The target was a bacterial SnoaL-like domain-containing protein.

Target sequence: MTDKLSDEQLAQLFAKQEITERLAAYCRAMDRIDLDLARSVFHPDAVLDYGAMFTGSTDEFAEFIGAVHPAFEGHVHHLGSIGINVHGDEAGSEAYVISRLRSRMDDGTFSDFVSYGRYVDEWQRRQGIWRISRRHYLHVLDETRPITAPAFPAGGSRDRNDPVYGALERPGKQNS

Starting antibody Fv, with heavy (H:) and light (L:) chains each numbered sequentially and target residues left unprefixed: VH: QVQLLESGAELARPGASVKLSCKASGYDFTVYQMQWVRQRPGQGLEWIGAISIFYDLKRYSQKFKGKATLTADTSSSTASMQLSSLASEDSAVYYCARVSLSSHYWGQGTSVTVSS VL: DIQMTQSPSSLSASLGGKVTITCKANQDIRKFLAWYQHKPGKGPRLLIYYADRLASGISSRFSGSGSGRDYSFSISNLEPEDAATYYCLQSGGQAATFGGGTKLEIK

Co-folded model of the target and the binder:
Amino acid sequence: MTDKLSDEQLAQLFAKQEITERLAAYCRAMDRIDLDLARSVFHPDAVLDYGAMFTGSTDEFAEFIGAVHPAFEGHVHHLGSIGINVHGDEAGSEAYVISRLRSRMDDGTFSDFVSYGRYVDEWQRRQGIWRISRRHYLHVLDETRPITAPAFPAGGSRDRNDPVYGALERPGKQNS
Amino acid sequence: QVQLLESGAELARPGASVKLSCKASGYDFTVYQMQWVRQRPGQGLEWIGAISIFYDLKRYSQKFKGKATLTADTSSSTASMQLSSLASEDSAVYYCARVSLSSHYWGQGTSVTVSS
Amino acid sequence: DIQMTQSPSSLSASLGGKVTITCKANQDIRKFLAWYQHKPGKGPRLLIYYADRLASGISSRFSGSGSGRDYSFSISNLEPEDAATYYCLQSGGQAATFGGGTKLEIK
Repeated sequence: MTDKLSDEQLAQLFAKQEITERLAAYCRAMDRIDLDLARSVFHPDAVLDYGAMFTGSTDEFAEFIGAVHPAFEGHVHHLGSIGINVHGDEAGSEAYVISRLRSRMDDGTFSDFVSYGRYVDEWQRRQGIWRISRRHYLHVLDETRPITAPAFPAGGSRDRNDPVYGALERPGKQNS
Repeated sequence: QVQLLESGAELARPGASVKLSCKASGYDFTVYQMQWVRQRPGQGLEWIGAISIFYDLKRYSQKFKGKATLTADTSSSTASMQLSSLASEDSAVYYCARVSLSSHYWGQGTSVTVSS
Repeated sequence: DIQMTQSPSSLSASLGGKVTITCKANQDIRKFLAWYQHKPGKGPRLLIYYADRLASGISSRFSGSGSGRDYSFSISNLEPEDAATYYCLQSGGQAATFGGGTKLEIK
């Protein structure tokens, strides 16, 4: 390798890193029901296609999540393998995801819906910022699991009070 | 245009059951949850429950568990609520509503009268 | 179920004035709180969602604020059509809960 990366190589690295962090931010937004963060991952005119689960705009998606997801007992989105190809101000990506949605049942037990899927995304850089322009969620397989009583209470919070918001700002920043 | 057409008024004896329906049109019935609310004469609004049609998940106020049963029929785009073991305190106007975070559409209400 | 305490239960105010109504939850509801206007013979009307966001088509005379357990709703420049009963509704828990309501009379 040379002693220096070309401007094109640096642009590729920064684009791939920003896209990767946007994908992680999406998962964080879903898990904390952070609708502003969820919107920020997508361009305002993005098309989101989750098949039979949902098809629509970014705003419609945020409306759906905000109306329905607060009532779950908890959920987690676990991002896996990611591949990214960058072509100037456009990019494509594939990311594997495992999602788990926990519901409290009438008898006091829990039921987890676990979904294995892939985010197949088209990206555009506009005004220096990479965001998703088209999201295609591809379901792969799922299961529903009955859950015995959890051993520990969940840590953190499903809102902006979660410690992650402080941690992603600079270390040592004081809470106000 | 989103429209919710509720079934007609019900007159019932104590101990009976009734089934109220709410036929939806003008939107994707499976994407949005349907909620049910009642108002007894001279009282405030009471949230009864909701069905997330997408997830086939039902939520009930503790007061209405065992009283109300929510179902949805996607082929007819109709949400239903069965009220069982009716008593005089169940006399009320019952509303269905399609709910998203920032928007709502309500039926005009179905009157249920329970008379001895 | 999360309990909502709405205050006051009734109030009377003059045209052009301002009123404030509060709702307090017995646990954190993470700003998943809406404010509704309800008039006899009509379905409830959404005014405010997510504690402080104005619903589409609703006058900016209506406003909301709050977080955690404590929430407020205000109407400024009162008009005759504001006479109604107002409710908060929390949706941060597994089951939603209305506040007890506030009947507003305009003098």

All structures and binding effects described here were computed rather than measured.

The first trial made the swap H:D28N in CDR-H1, where the aspartate had no steady contact with the target. The predicted outcome was a gain in binding, and the variant became the incumbent. The asparagine made no steady contact either, so the contacts did not explain the gain. Shedding a negative charge may have helped against a site rich in acidic residues.

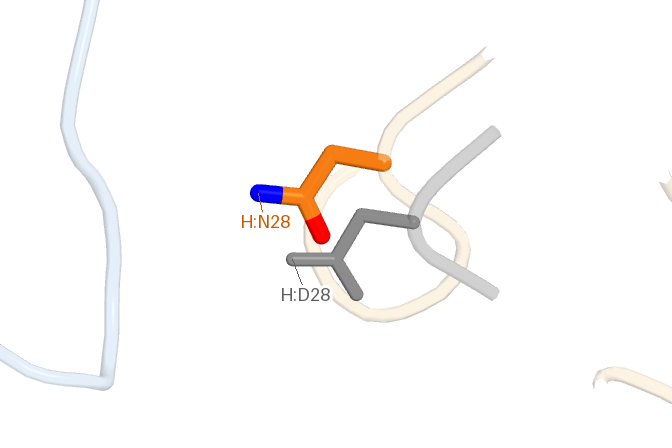
H:D28N, with no target residue near enough to draw; close-ups show the old side chain in gray, the new one in orange and target residues in blue. Each close-up shows one of several predicted models, with close polar atoms joined by dashes; the text counts only contacts that most of the models share.

The second trial, L:R53Y, replaced a CDR-L2 arginine that formed a salt bridge with D36 on a target helix. Against the incumbent, the swap was predicted to make a poorer binder, and it was dropped. The tyrosine hydrogen-bonded to D36, and L:R30 gained a hydrogen bond to the backbone of R158. Neutral bonds apparently did not make up for the lost charge pair.

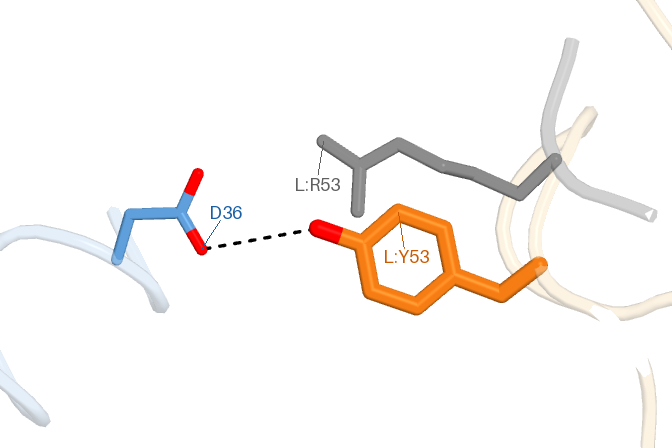
L:R53Y beside target residue D36.

H:S100R altered a CDR-H3 serine that hydrogen-bonded to E63. The predicted effect was much weaker binding, and the serine stayed. The arginine packed against E60 and E63 and formed salt bridges with both, but the backbones of H:L101 and H:S102 lost hydrogen bonds to E63, and H:K65 lost contact with D106. The long side chain probably pushed the loop out of its close fit around E63, at a cost that complementary charge could not repay.

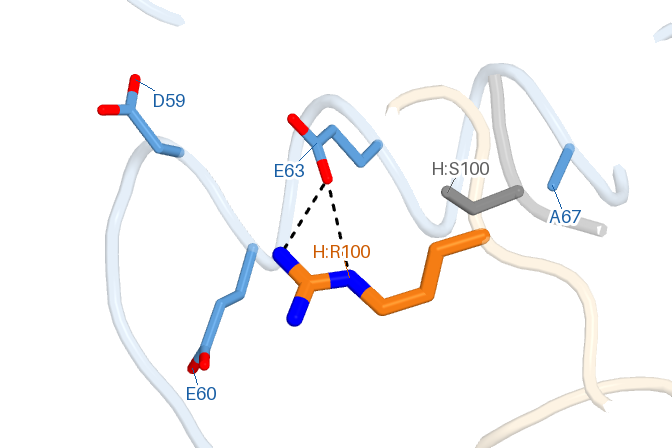
H:S100R with target residues D59, E60, E63 and A67.

L:R30E reversed a charge in CDR-L1. The arginine had hydrogen-bonded to the backbone of P70 and rested against D159, while lying close to the like-charged R158. The computed outcome was a loss of binding, and the swap was discarded. The glutamate packed against R158, forming a salt bridge and a hydrogen bond to its backbone, but gave up P70 and D159. Those contacts seem to have been worth more than relief of the repulsion, and the acidic D159 may have disfavored a glutamate nearby.

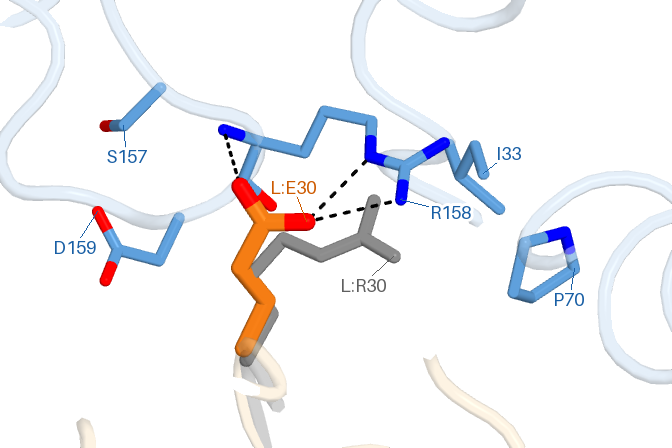
L:R30E with target residues I33, P70, R158 and D159.

The next trial combined H:Y55F + L:Q94L. The CDR-H2 tyrosine lay among F64, V68, H69, F72 and L101 and hydrogen-bonded to H69, while the CDR-L3 glutamine lay against R104 and hydrogen-bonded to its backbone. The pair was predicted to make a far poorer binder than the incumbent and was rejected. The variant could not be placed on the target with confidence, so its contacts were unknown. Each swap removed a hydrogen-bonding group, a plausible cost, but neither could be blamed individually.

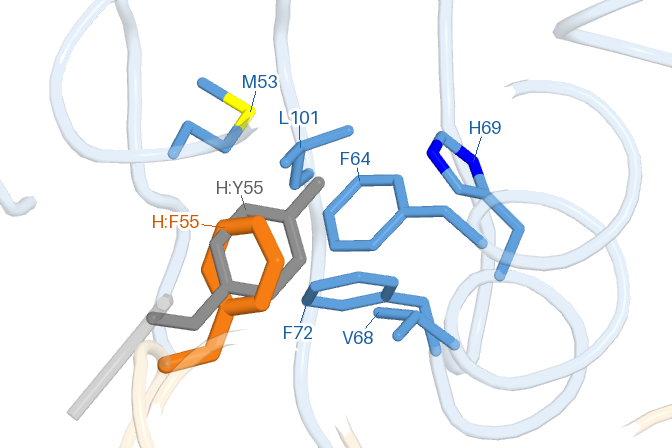
H:Y55F with target residues M53, F64, V68, H69, F72 and L101.

H:S102R returned to CDR-H3, at a serine that hydrogen-bonded to E63 through both backbone and side chain. Binding was expected to become much weaker, and the incumbent stood. The arginine packed against E63 and formed a salt bridge, but the serine's hydrogen bonds disappeared, as did one from the H:L101 backbone. As at H:100, a large side chain appeared to disturb a precise arrangement around the glutamate.

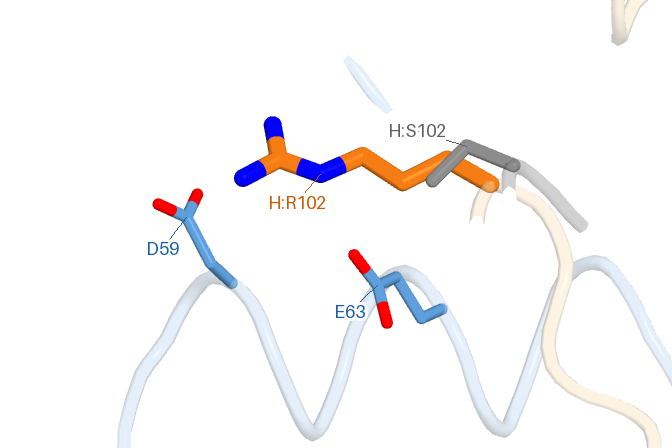
H:S102R with target residues D59 and E63.

H:R59P replaced a CDR-H2 arginine that packed against A71. The modelled outcome was a loss of binding, so the arginine was retained. The proline had no steady target contact. Although H:S52 now touched V68, the hydrogen bonds from H:Q33 to the A67 backbone and from L:R30 to the P70 backbone were lost. Proline restricts the backbone and lacks an amide hydrogen, and changes reaching both chains suggested that it had shifted how the Fv sat.

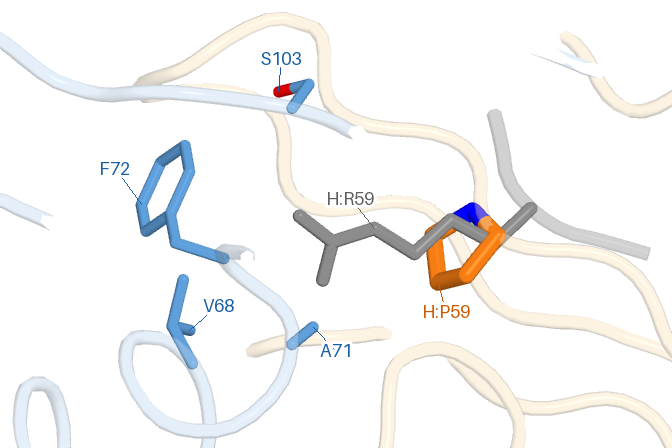
H:R59P with target residues V68, A71, F72 and S103.

H:S100Y put an aromatic ring in place of the serine hydrogen-bonded to E63. Relative to the incumbent, the variant was predicted to be a far poorer binder, and it was set aside. No reliable bound arrangement emerged. Tyrosine also carries a hydroxyl, but much farther from the backbone, and together with the arginine result this suggested that the position had little room.

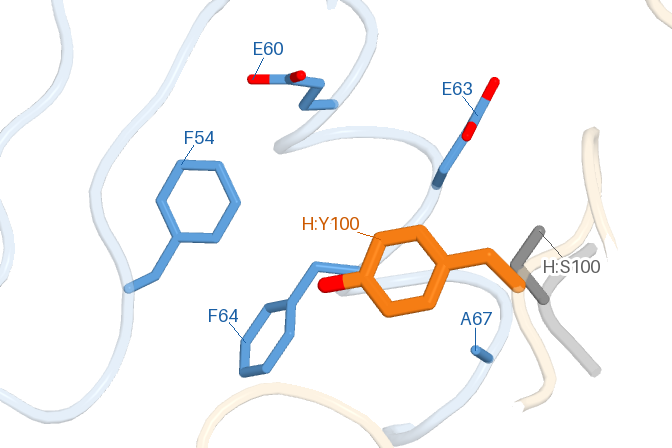
H:S100Y with target residues F54, E60, E63, F64 and A67.

H:L57F enlarged a CDR-H2 leucine that packed against F72 in a target loop. The predicted effect was stronger binding, and the swap joined H:D28N in a new incumbent. The phenylalanine kept the F72 contact and also reached A71, although L:Q94 no longer packed against R104. The broad ring probably covered this nonpolar patch more fully than the branched leucine had.

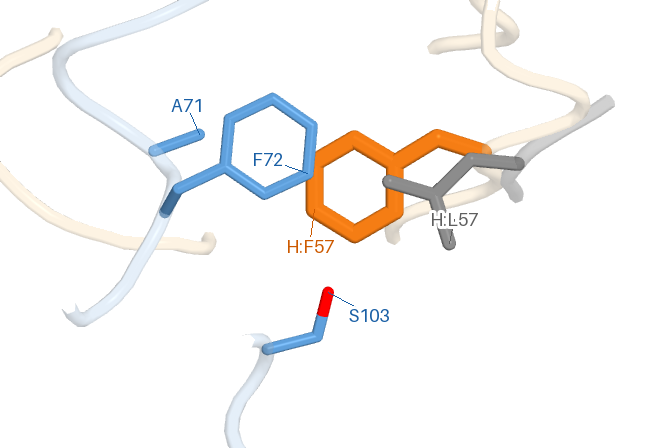
H:L57F with target residues A71, F72 and S103.

H:L101F + H:S103R changed two CDR-H3 positions together. The leucine packed against E63 and G66 and hydrogen-bonded to E63 through its backbone, whereas the serine only grazed E63. The predicted outcome was a gain in binding, and both swaps were carried forward. The phenylalanine preserved the leucine's contacts and extended to L35, and the arginine lay against E63, forming salt bridges with it and D59. H:Y32 also came to pack against E63 and F64 and hydrogen-bond to the E60 backbone. Added nonpolar contact and charge pairing, achieved without breaking the existing bonds to E63, probably accounted for the gain, though the credit could not be divided.

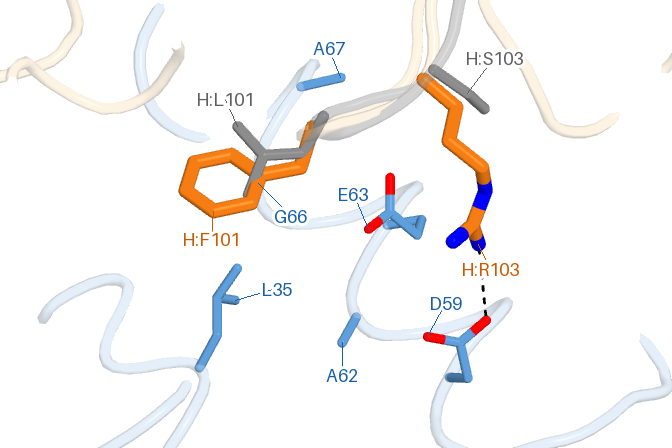
H:L101F + H:S103R with target residues L35, D59, E63 and G66.

H:S102K + H:R103S moved the positive charge back one position, replacing both the serine hydrogen-bonded to E63 and the arginine paired with D59 and E63. Against the incumbent, this was predicted to make a poorer binder, and neither swap was kept. The lysine retained the backbone hydrogen bond and formed a salt bridge with E63, but the new serine hardly reached that residue. The D59 pairing and the H:Y32 contacts with E60, E63 and F64 vanished, and L:R53 now lay near the like-charged R39. Charge seemed better placed at H:103, although losing the serine at H:102 could also have contributed.

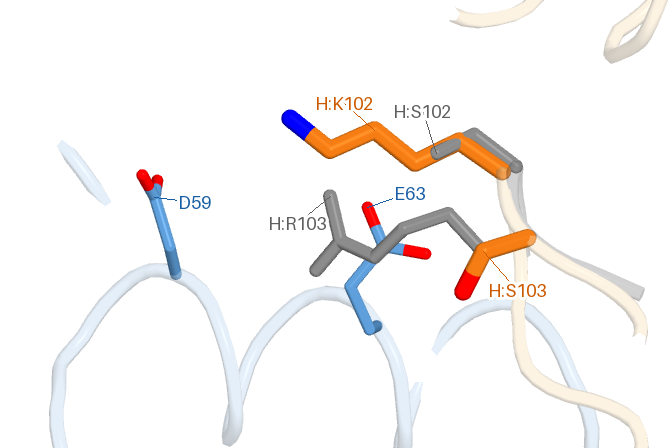
H:S102K + H:R103S with target residues D59 and E63.

H:Y55Q changed, this time alone, the tyrosine that hydrogen-bonded to H69 amid F64, V68, F72 and L101. Binding was expected to weaken, and the tyrosine remained. The glutamine merely brushed M53 and F64, while H:Y32 lost its contacts with E60 and E63 and H:F57 lost A71. A flexible polar side chain presumably could not fill this largely hydrophobic pocket or steady the neighboring contacts as the ring had.

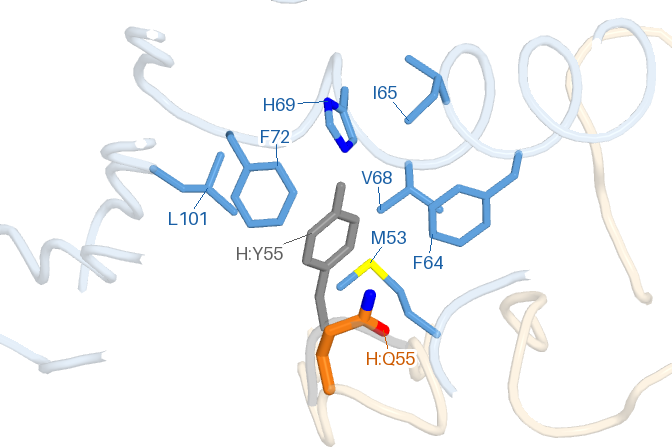
H:Y55Q with target residues M53, F64, V68, H69, F72 and L101.

L:F32S removed a CDR-L1 ring that packed against I33 and P70. The computed outcome was a large loss of binding, and the swap was rejected. The variant had no dependable placement on the target. Serine is too small and polar to cover those nonpolar side chains, so the phenylalanine was probably an important anchor for the light chain.

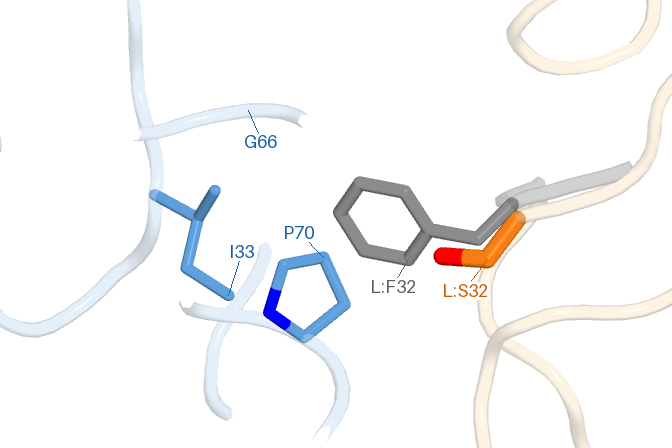
L:F32S, laid onto the earlier design's pose, with target residues I33, G66 and P70.

H:S102H offered another replacement for the serine whose backbone and side chain both bonded to E63. The variant was predicted to bind far more poorly than the incumbent and was not adopted. The histidine packed against E63 and hydrogen-bonded to it, but the backbone bond was gone. H:Y32 also lost E60 and F64, and H:F57 lost A71. Every variant with a larger residue here had fared worse, which pointed to size as the likely constraint.

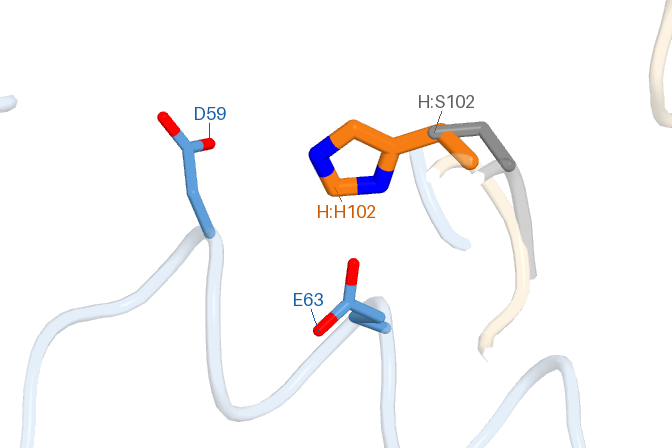
H:S102H with target residues D59 and E63.

H:S100T added a methyl group to the serine that packed against E63 and hydrogen-bonded to it. The predicted effect was neither stronger nor weaker binding, and the incumbent kept its serine. The threonine made the same contacts. Unlike arginine or tyrosine, it held a hydroxyl close to the backbone, which apparently satisfied the position, while the methyl brought no evident benefit.

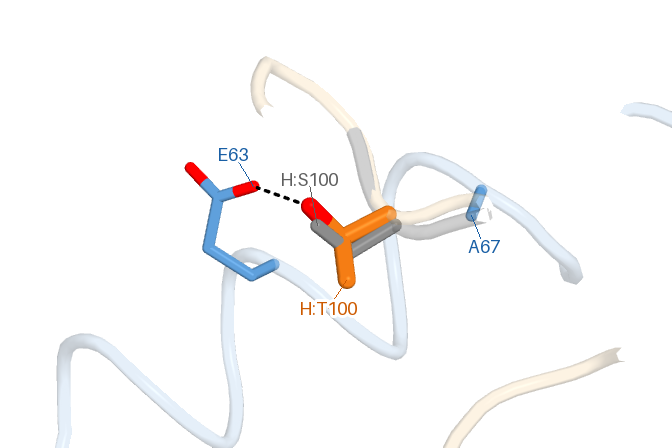
H:S100T with target residues E63 and A67.

H:Q33F + L:Q94F replaced two glutamines. The first, in CDR-H1, hydrogen-bonded to the A67 backbone and packed against V68, and the second both touched R104 and bonded to its backbone. The predicted outcome was a large loss of binding, and the pair was discarded. The rings still packed against V68 and R104, respectively, but both hydrogen bonds were lost. Leaving target backbone groups without polar partners was a likely cost, though the share of each swap remained unknown.

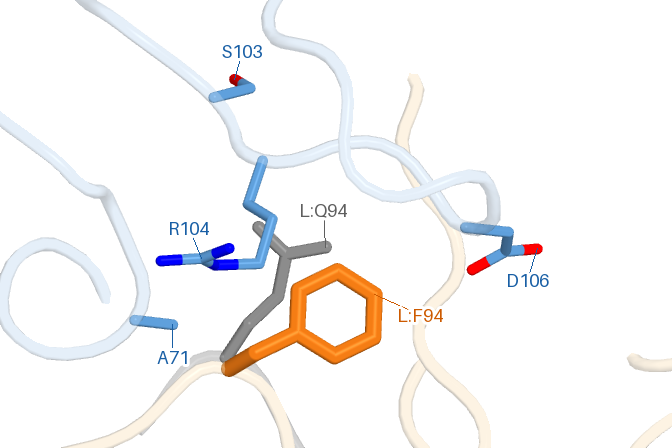
L:Q94F with target residues A71, S103, R104 and D106.

The best design overall was therefore the incumbent carrying H:D28N + H:L57F + H:L101F + H:S103R. It was predicted to bind far better than the starting Fv, and its interface was modelled with confidence.

Final sequence: VH: QVQLLESGAELARPGASVKLSCKASGYNFTVYQMQWVRQRPGQGLEWIGAISIFYDFKRYSQKFKGKATLTADTSSSTASMQLSSLASEDSAVYYCARVSFSRHYWGQGTSVTVSS VL: DIQMTQSPSSLSASLGGKVTITCKANQDIRKFLAWYQHKPGKGPRLLIYYADRLASGISSRFSGSGSGRDYSFSISNLEPEDAATYYCLQSGGQAATFGGGTKLEIK

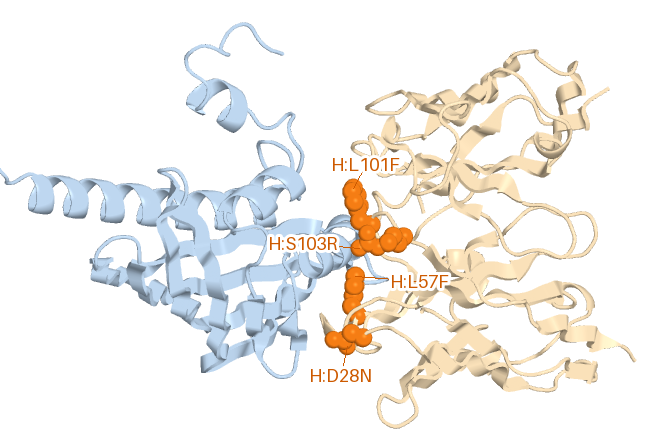
The whole final complex, with the target in pale blue, the binder in pale orange and the side chains that differ from the start as orange spheres.

Taken together, the predictions favored a binder that fitted closely against the helical stretch from D59 to A71, with E63 as its polar center. That glutamate was best served by hydrogen bonds from the CDR-H3 backbone and from small hydroxyl side chains, namely serine or threonine at H:100 and serine at H:102. Positive charge was favored at H:103, within reach of D59 and E63, and at L:53, opposite D36. Arginine was also preferred at L:30 and H:59, and asparagine over aspartate at H:28, outside the direct contacts.

The nonpolar surfaces favored aromatic rings: tyrosine at H:55 in the pocket beside H69, and phenylalanine at H:57 over A71 and F72 and at L:32 against I33 and P70. Phenylalanine at H:101 reached L35, although its benefit was seen only together with H:R103. The glutamines at H:33 and L:94, which bonded to the target backbone, appeared worth keeping, on the evidence of paired swaps alone.

The predictions disfavored bulk at H:100 or H:102, proline at H:59, polar replacements for the rings at H:55 and L:32, and new salt bridges obtained at the expense of existing hydrogen bonds.